# Nanobody edits against a winged helix DNA-binding domain-containing protein

Target sequence: MYNELDPVLSTPVRLAVVSALIKMKQADFSYLMEITKTTQGNLSHQLKKLNEAEYIEVIKTFKGNYPHTICKLTAKGRKAFEKYVEDIKKYLHL

Starting nanobody, numbered sequentially along the chain: DVQLVESGGGLVQPGGSLRLSCAASESSFRAFSWAWYRQGPGEQRELVAVITSDGTANYADSVKGRFTISRDNAKNMVYLLMSNLRPEDTAVYYCNRQNRDPWGQGTQVTVSS

Computed backbone of the complex, before any changes:
């Protein structure tokens, strides 16, 4: 049975962000730019989508005297990713 | 939905101290970062301090060394200890989770010059 894949996670940028955050305590915007290789505007848009779904927490904070944005995976996001992995395994015959 | 109740504001002299409290009705309180914001007369709301779920705190340059943010996960409380207060710190102070609606009514801090 092919279950419907979570549409929030069914884009390369959003999937990559959540996948990276599985392994990391947190990630900043510049790191996420590096690993997703997308534009600043697109990454910002995709992080907003993930935040609206409550899969990630987008934290406005400071690094030294400068504004800084970091992202962390929520428990809901972790569960959604784990389900996505199980669902996609059927598509991949795993 | 989240309900937020800020308290502890008041009138103080320059150099004085206040401790602000924020009661958050959020079942996942410990999982999230919390922050204090302030808004002076005719000004935009600005981030003052943030504390992450692991207890790491960061501050705006204007308040470093004077303000301390903390949290009590057992009581769903966020605190802001303000010391060596200046007239420029006069504002309504709000706590919030990631600049999200809804906001509380805030608590007024007034530092007399």
């Amino acid at each position: 049975m092919y279950n419907e894949l979570d549409p929030v996670l069914s884009t390369p940028v959003r999937l990559a962000v959540v996948s990276a955050l599985i392994k990391m305590k947190q990630a900043d915007f510049s790191y996420l730019m590096e690993i997703t290789k997308t534009t600043q505007g697109n990454l910002s848009h995709q992080l907003k989508k993930l935040n609206e779904a409550e899969y990630i927490e987008v934290i406005k904070t400071f690094k030294g005297n400068y504004p800084h944005t970091i992202c962390k995976l929520t428990a809901k996001g972790r569960k959604a990713f784990e389900k996505y992995v199980e669902d996609i395994k059927k598509y991949l015959h795993l | 939905d989240v309900q937020l109740v800020e308290s502890g504001g008041g009138l103080v002299q320059p150099g004085g101290s206040l401790r602000l409290s924020c009661a958050a009705s959020e079942s996942s309180f410990r999982a999230f970062s919390w922050a204090w914001y302030r808004q002076g007369p005719g000004e935009q709301r600005e981030l003052v301090a943030v504390i992450t779920s692991d207890g790491t705190a960061n501050y705006a340059d204007s308040v470093k060394g004077r303000f301390t943010i903390s949290r009590d996960n057992a009581k769903n409380m966020v605190y802001l200890l303000m010391s060596n207060l200046r007239p420029e710190d006069t504002a309504v102070y709000y706590c919030n989770r990631q600049n999200r609606d809804p906001w509380g009514q805030g608590t007024q801090v007034t530092v007399s010059s």

All structures and binding outcomes here are computed predictions, with none measured in an assay.

## CDR1 and CDR2 along the target's strands

What does S33->A in CDR1 do to the starting design?

Result: The modelled interaction gets weaker. Binder S33 hydrogen-bonds to target E57 through both backbone and side chain, and rests against target I59. Alanine lacks the hydroxyl, which may explain why the mutant has no reliable pose.

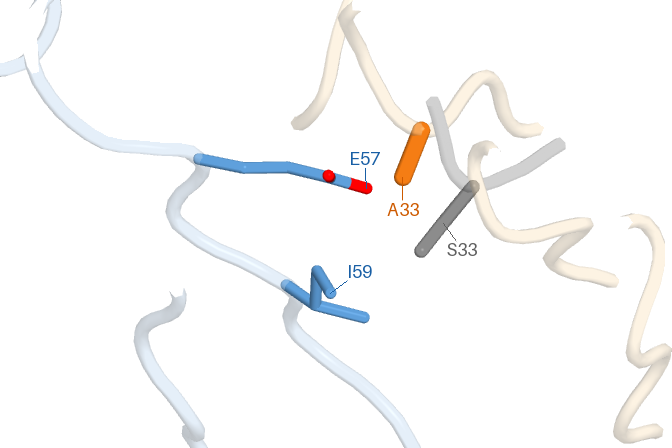
S33->A beside target E57 and I59, with the old side chain gray, the new one orange and target residues blue. Here and below, any dashes link polar atoms that lie close in one sampled model; the text goes by what most predictions agree on, which may be fewer bonds.

How does S33->F/T52->M/N58->K fare?

Result: This mutant is predicted to bind far more weakly. In CDR2, T52 grazes target K72 and N58 lies against target F62. All three replacements are larger and could crowd the strands, but their effects cannot be separated.

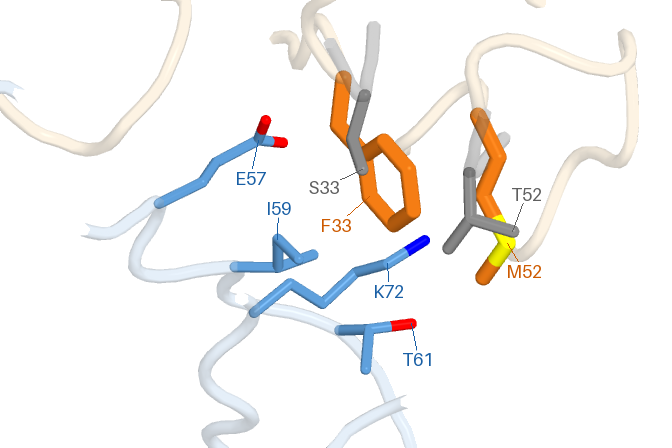
S33->F/T52->M near target E57, I59, T61 and K72.

What about F32->K/D54->Q, spanning CDR1 and CDR2?

Result: The modelled interface deteriorates sharply. Binder F32 packs against target E57, and binder D54 forms a salt bridge with target K25. The edits remove both the ring and the negative charge, and either loss could matter.

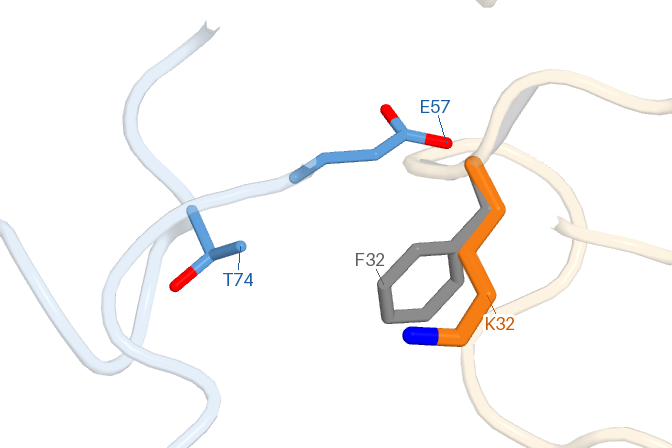
F32->K near target E57 and T74, with the two designs superimposed.

## CDR3 and the target's helix and strand

What happens with Q98->L in CDR3?

Result: The edit is predicted to weaken binding greatly. Binder Q98 lies against target E57 and hydrogen-bonds to the backbone of target V58. Leucine's branched, nonpolar side chain may be a poor match for that exposed backbone.

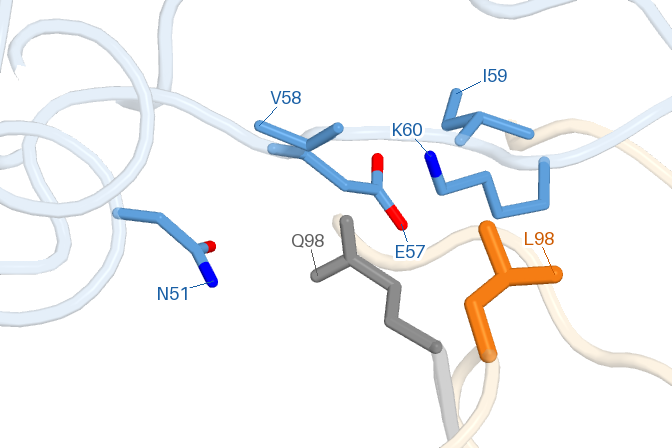
Q98->L near target E57, V58 and I59, with the two designs superimposed.

And R97->F, one position earlier?

Result: The modelled interaction gets much weaker. Binder R97 only brushes target E54, so its contacts explain little. Losing a flexible, positive side chain near that acid might contribute.

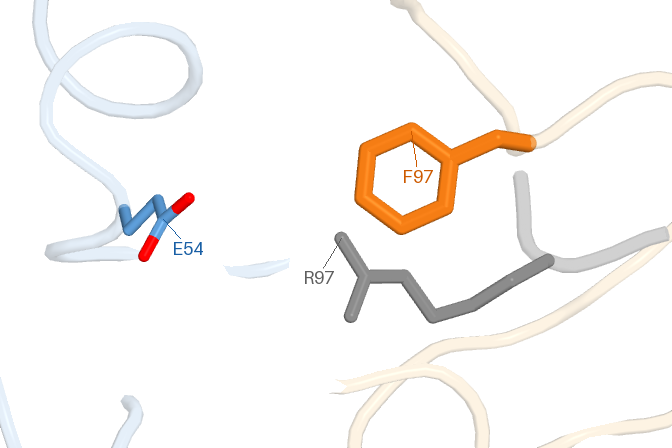
R97->F beside target E54.

How does S53->T/Q98->H perform?

Result: The mutant is predicted to bind more weakly. S53 in CDR2 hydrogen-bonds to target K72, while Q98 reaches the backbone of target V58. Threonine and histidine can also form hydrogen bonds, so their different shapes may be at fault, though no dependable pose shows this.

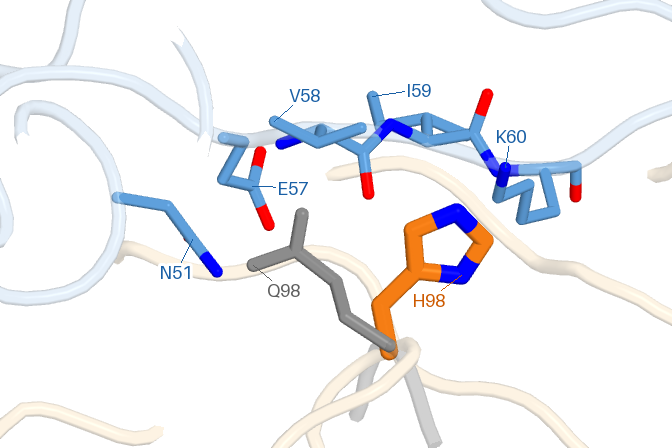
Q98->H near target N51, E57 and V58.

What follows from Y59->D/R100->L?

Result: The modelled interface deteriorates severely. Y59 in CDR2 makes only glancing contact with target F62, as does R100 in CDR3 with target N51 and E54. Such light contacts do not account for the drop.

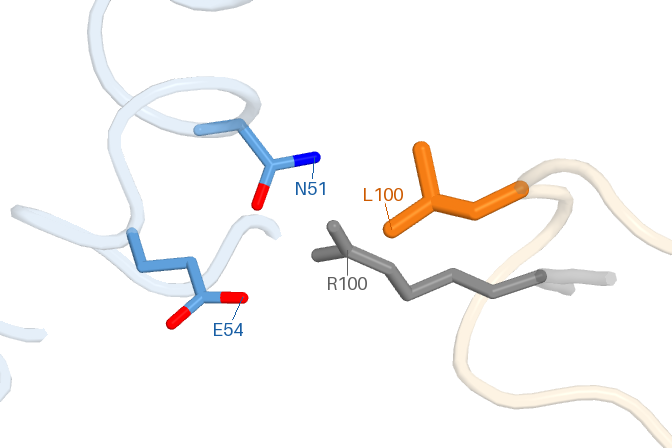
R100->L near target N51 and E54.

What does A57->T/Q98->G/R100->F do?

Result: The modelled interaction gets much stronger, and this mutant becomes the working design. The pose shifts, with F100 packing against target K48 and N51 in a helix and V58 in a strand. G98 just skims target V58 and K60, and position 57 in CDR2 has no steady contact before or after. Glycine may make room for the ring to settle, but no edit is tested alone.

Elsewhere, binder F32 moves from target E57 to E54, and binder S28 gains a hydrogen bond to E54, although binder E26 brings a like charge close to it. The S33 side-chain bond to target E57 and the D54 salt bridge to target K25 are lost.

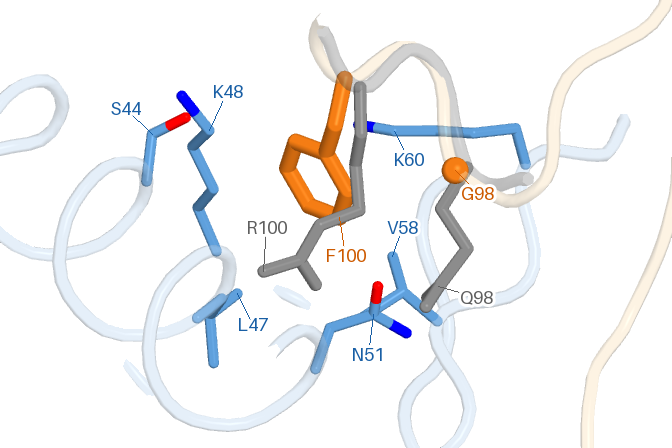
Q98->G/R100->F among target K48, N51, V58 and K60, with the two designs superimposed.

## CDR1 and CDR3 around target E54 to K60

What is the effect of S33->I on the working design?

Result: It is predicted to weaken binding substantially. Binder S33 now packs against target E57 and I59 and keeps its backbone hydrogen bond to E57. Branched isoleucine may be too bulky for so close an approach.

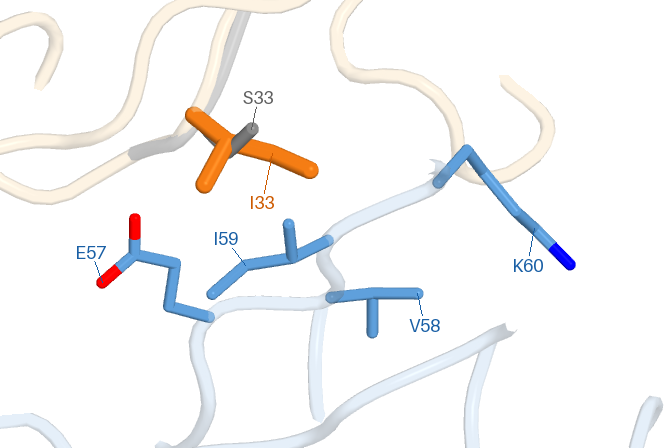
S33->I near target E57 and I59, with the two designs superimposed.

How about A31->I/N99->F, in CDR1 and CDR3?

Result: The modelled interface deteriorates. Binder I31 packs against target E54, whereas A31 only grazes target E57 and T74. F99 keeps the contact N99 has with target K60 and adds S44, while binder F100 reaches target L47. However, binder F32, V50 and R97 lose their contacts with target E54, T61 and N51 respectively, which may outweigh the gains.

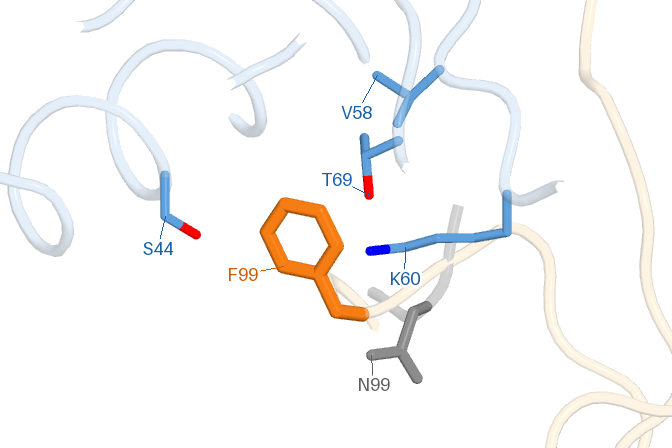
N99->F near target S44, V58 and K60.

What does G98->D do in CDR3?

Result: This mutant is predicted to bind much more weakly. G98 passes close to target V58 and K60. Aspartate could in principle pair with that lysine, but no reliable pose emerges, suggesting that the loop needs glycine's small size or flexibility.

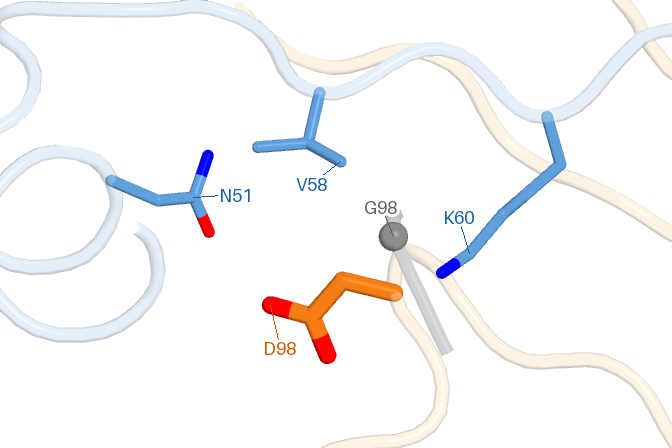
G98->D near target N51, V58 and K60.

What happens with A31->I alone?

Result: The edit is predicted to strengthen binding and joins the working design. The longer side chain replaces faint contacts with target E57 and T74 by packing against target E54, probably along its nonpolar stem. This points to N99->F as the liability in the earlier pair.

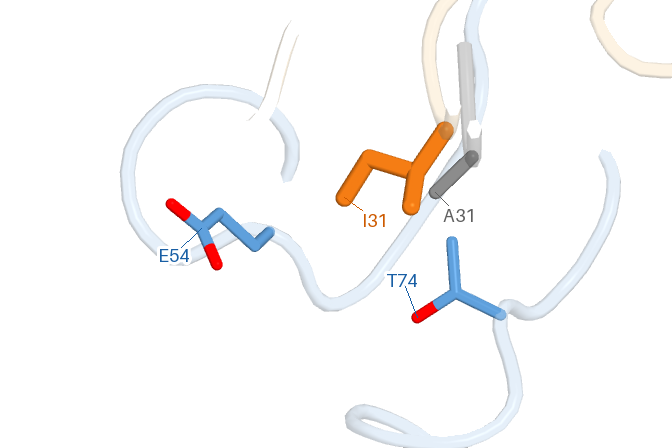
A31->I near target E54 and T74.

## Across the three binding loops

How does S33->N/G98->A/D101->T fare?

Result: The modelled interaction gets far weaker. Binder S33 sits against target E57 and I59, G98 skims target V58 and K60, and D101 in CDR3 brushes target K48. Added bulk at 33 or 98 would fit the earlier mutants, though the lost charge at 101 could also count.

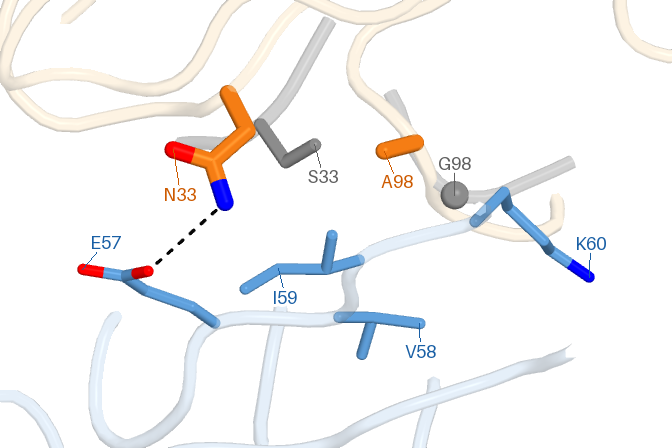
S33->N/G98->A along target E57, V58, I59 and K60.

What comes of F32->I/S53->K/Y59->R?

Result: The modelled interface deteriorates markedly. In the working design, F32 packs against target N51, S53 hydrogen-bonds to target E57 through backbone and side chain, and Y59 grazes target F62. Lysine complements the charge of E57 but may be too long for this spot. The other two edits, each removing a ring, may share the blame.

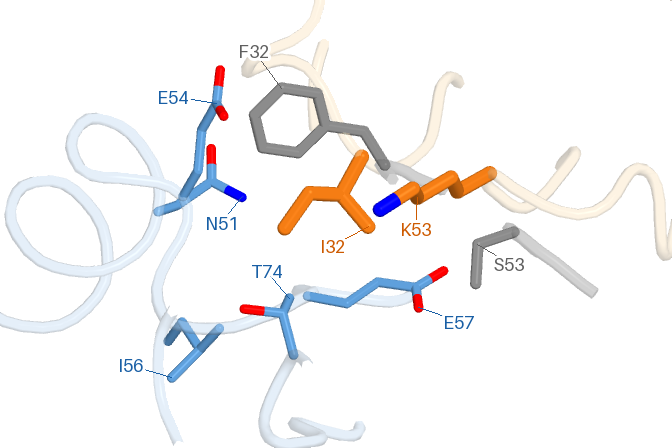
F32->I/S53->K near target N51, E54 and E57.

And S28->L/G98->I/F100->L?

Result: Together they are predicted to weaken binding greatly. Leucine at 28 in CDR1 cannot make serine's side-chain hydrogen bond to target E54. Isoleucine adds bulk beside target V58 and K60, and L100 lacks the flat ring that covers target K48, N51 and V58. Any of these could be responsible.

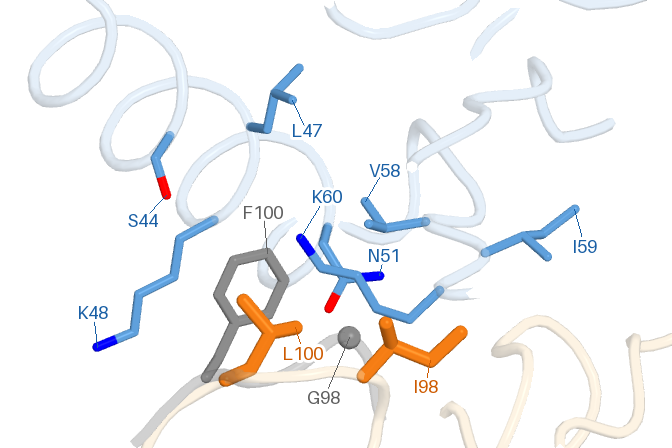
G98->I/F100->L near target K48, N51, V58 and K60, with the two designs superimposed.

What does S28->N/V50->R/S53->A do?

Result: The mutant is predicted to bind far more weakly. Binder S28 hydrogen-bonds to target E54, and V50 in CDR2 packs against target K60 and T61. Arginine would put a long, positive side chain beside that lysine, while A53 gives up the hydroxyl that bonds to target E57. No trustworthy pose distinguishes these effects.

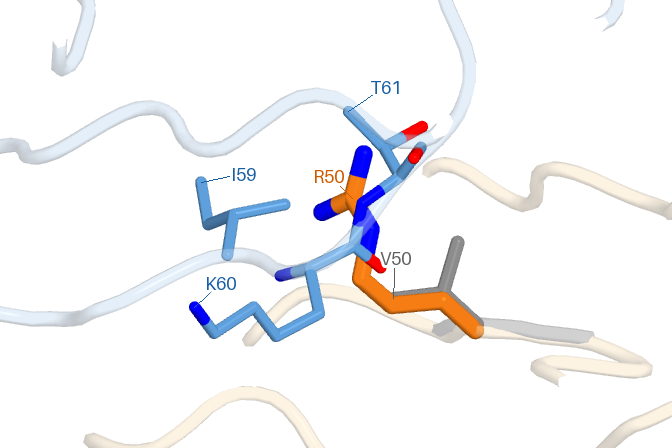
V50->R near target I59, K60 and T61, with the two designs superimposed.

How does S28->N/R97->K perform?

Result: The modelled interface improves, and both edits enter the working design. Like serine, N28 hydrogen-bonds to target E54 and packs against it. K97 gives up arginine's hydrogen bond to target N51 and only brushes N51 and V58, while binder F100 extends its packing to target L47. The smaller lysine may let the ring seat better, but neither edit is isolated.

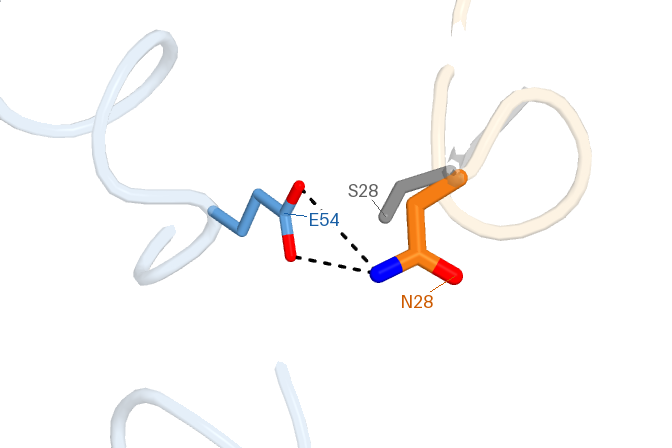
S28->N beside target E54.

## What this target wants from a binder

The best design carries S28->N/A31->I/A57->T/R97->K/Q98->G/R100->F. Its interface is confidently modelled, and it is predicted to bind far more tightly than the starting nanobody.

Final sequence: DVQLVESGGGLVQPGGSLRLSCAASESNFRIFSWAWYRQGPGEQRELVAVITSDGTTNYADSVKGRFTISRDNAKNMVYLLMSNLRPEDTAVYYCNKGNFDPWGQGTQVTVSS

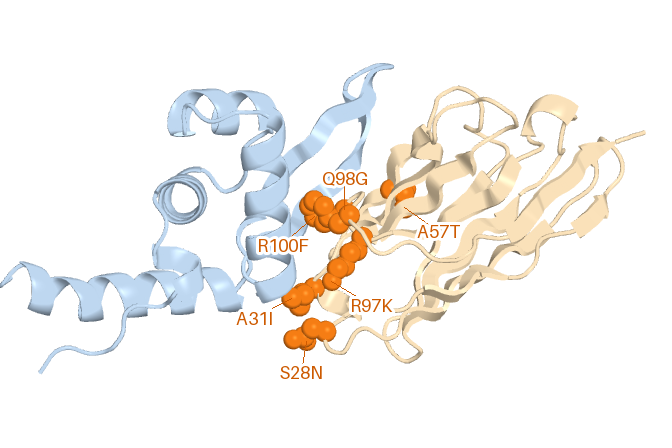
The final complex, with the target pale blue, the binder pale orange and side chains that differ from the start as orange spheres.

The predictions favor an aromatic ring at binder position 100, lying across target L47, K48, N51 and V58. They favor glycine at 98 and a positive side chain at 97, although the gains at these three positions all come from combined edits.

Around target E54, they favor a small hydrogen-bond donor at binder 28, isoleucine at 31 and the original F32. Along target E57 and I59, serines at binder 33 and 53 are preferred, with S53 supplying hydrogen bonds. Binder L47, V50, N58 and A60 cover the target's K60 to F62 stretch, and binder D61 hydrogen-bonds to target N65. Of these five, L47, A60 and D61 go untested.

The predictions argue against replacing binder S33, placing phenylalanine at 97 or 99, or adding a side chain at 98 once F100 is present. Long, positive side chains at 50 and 53 also look unfavorable, though only in combined mutants.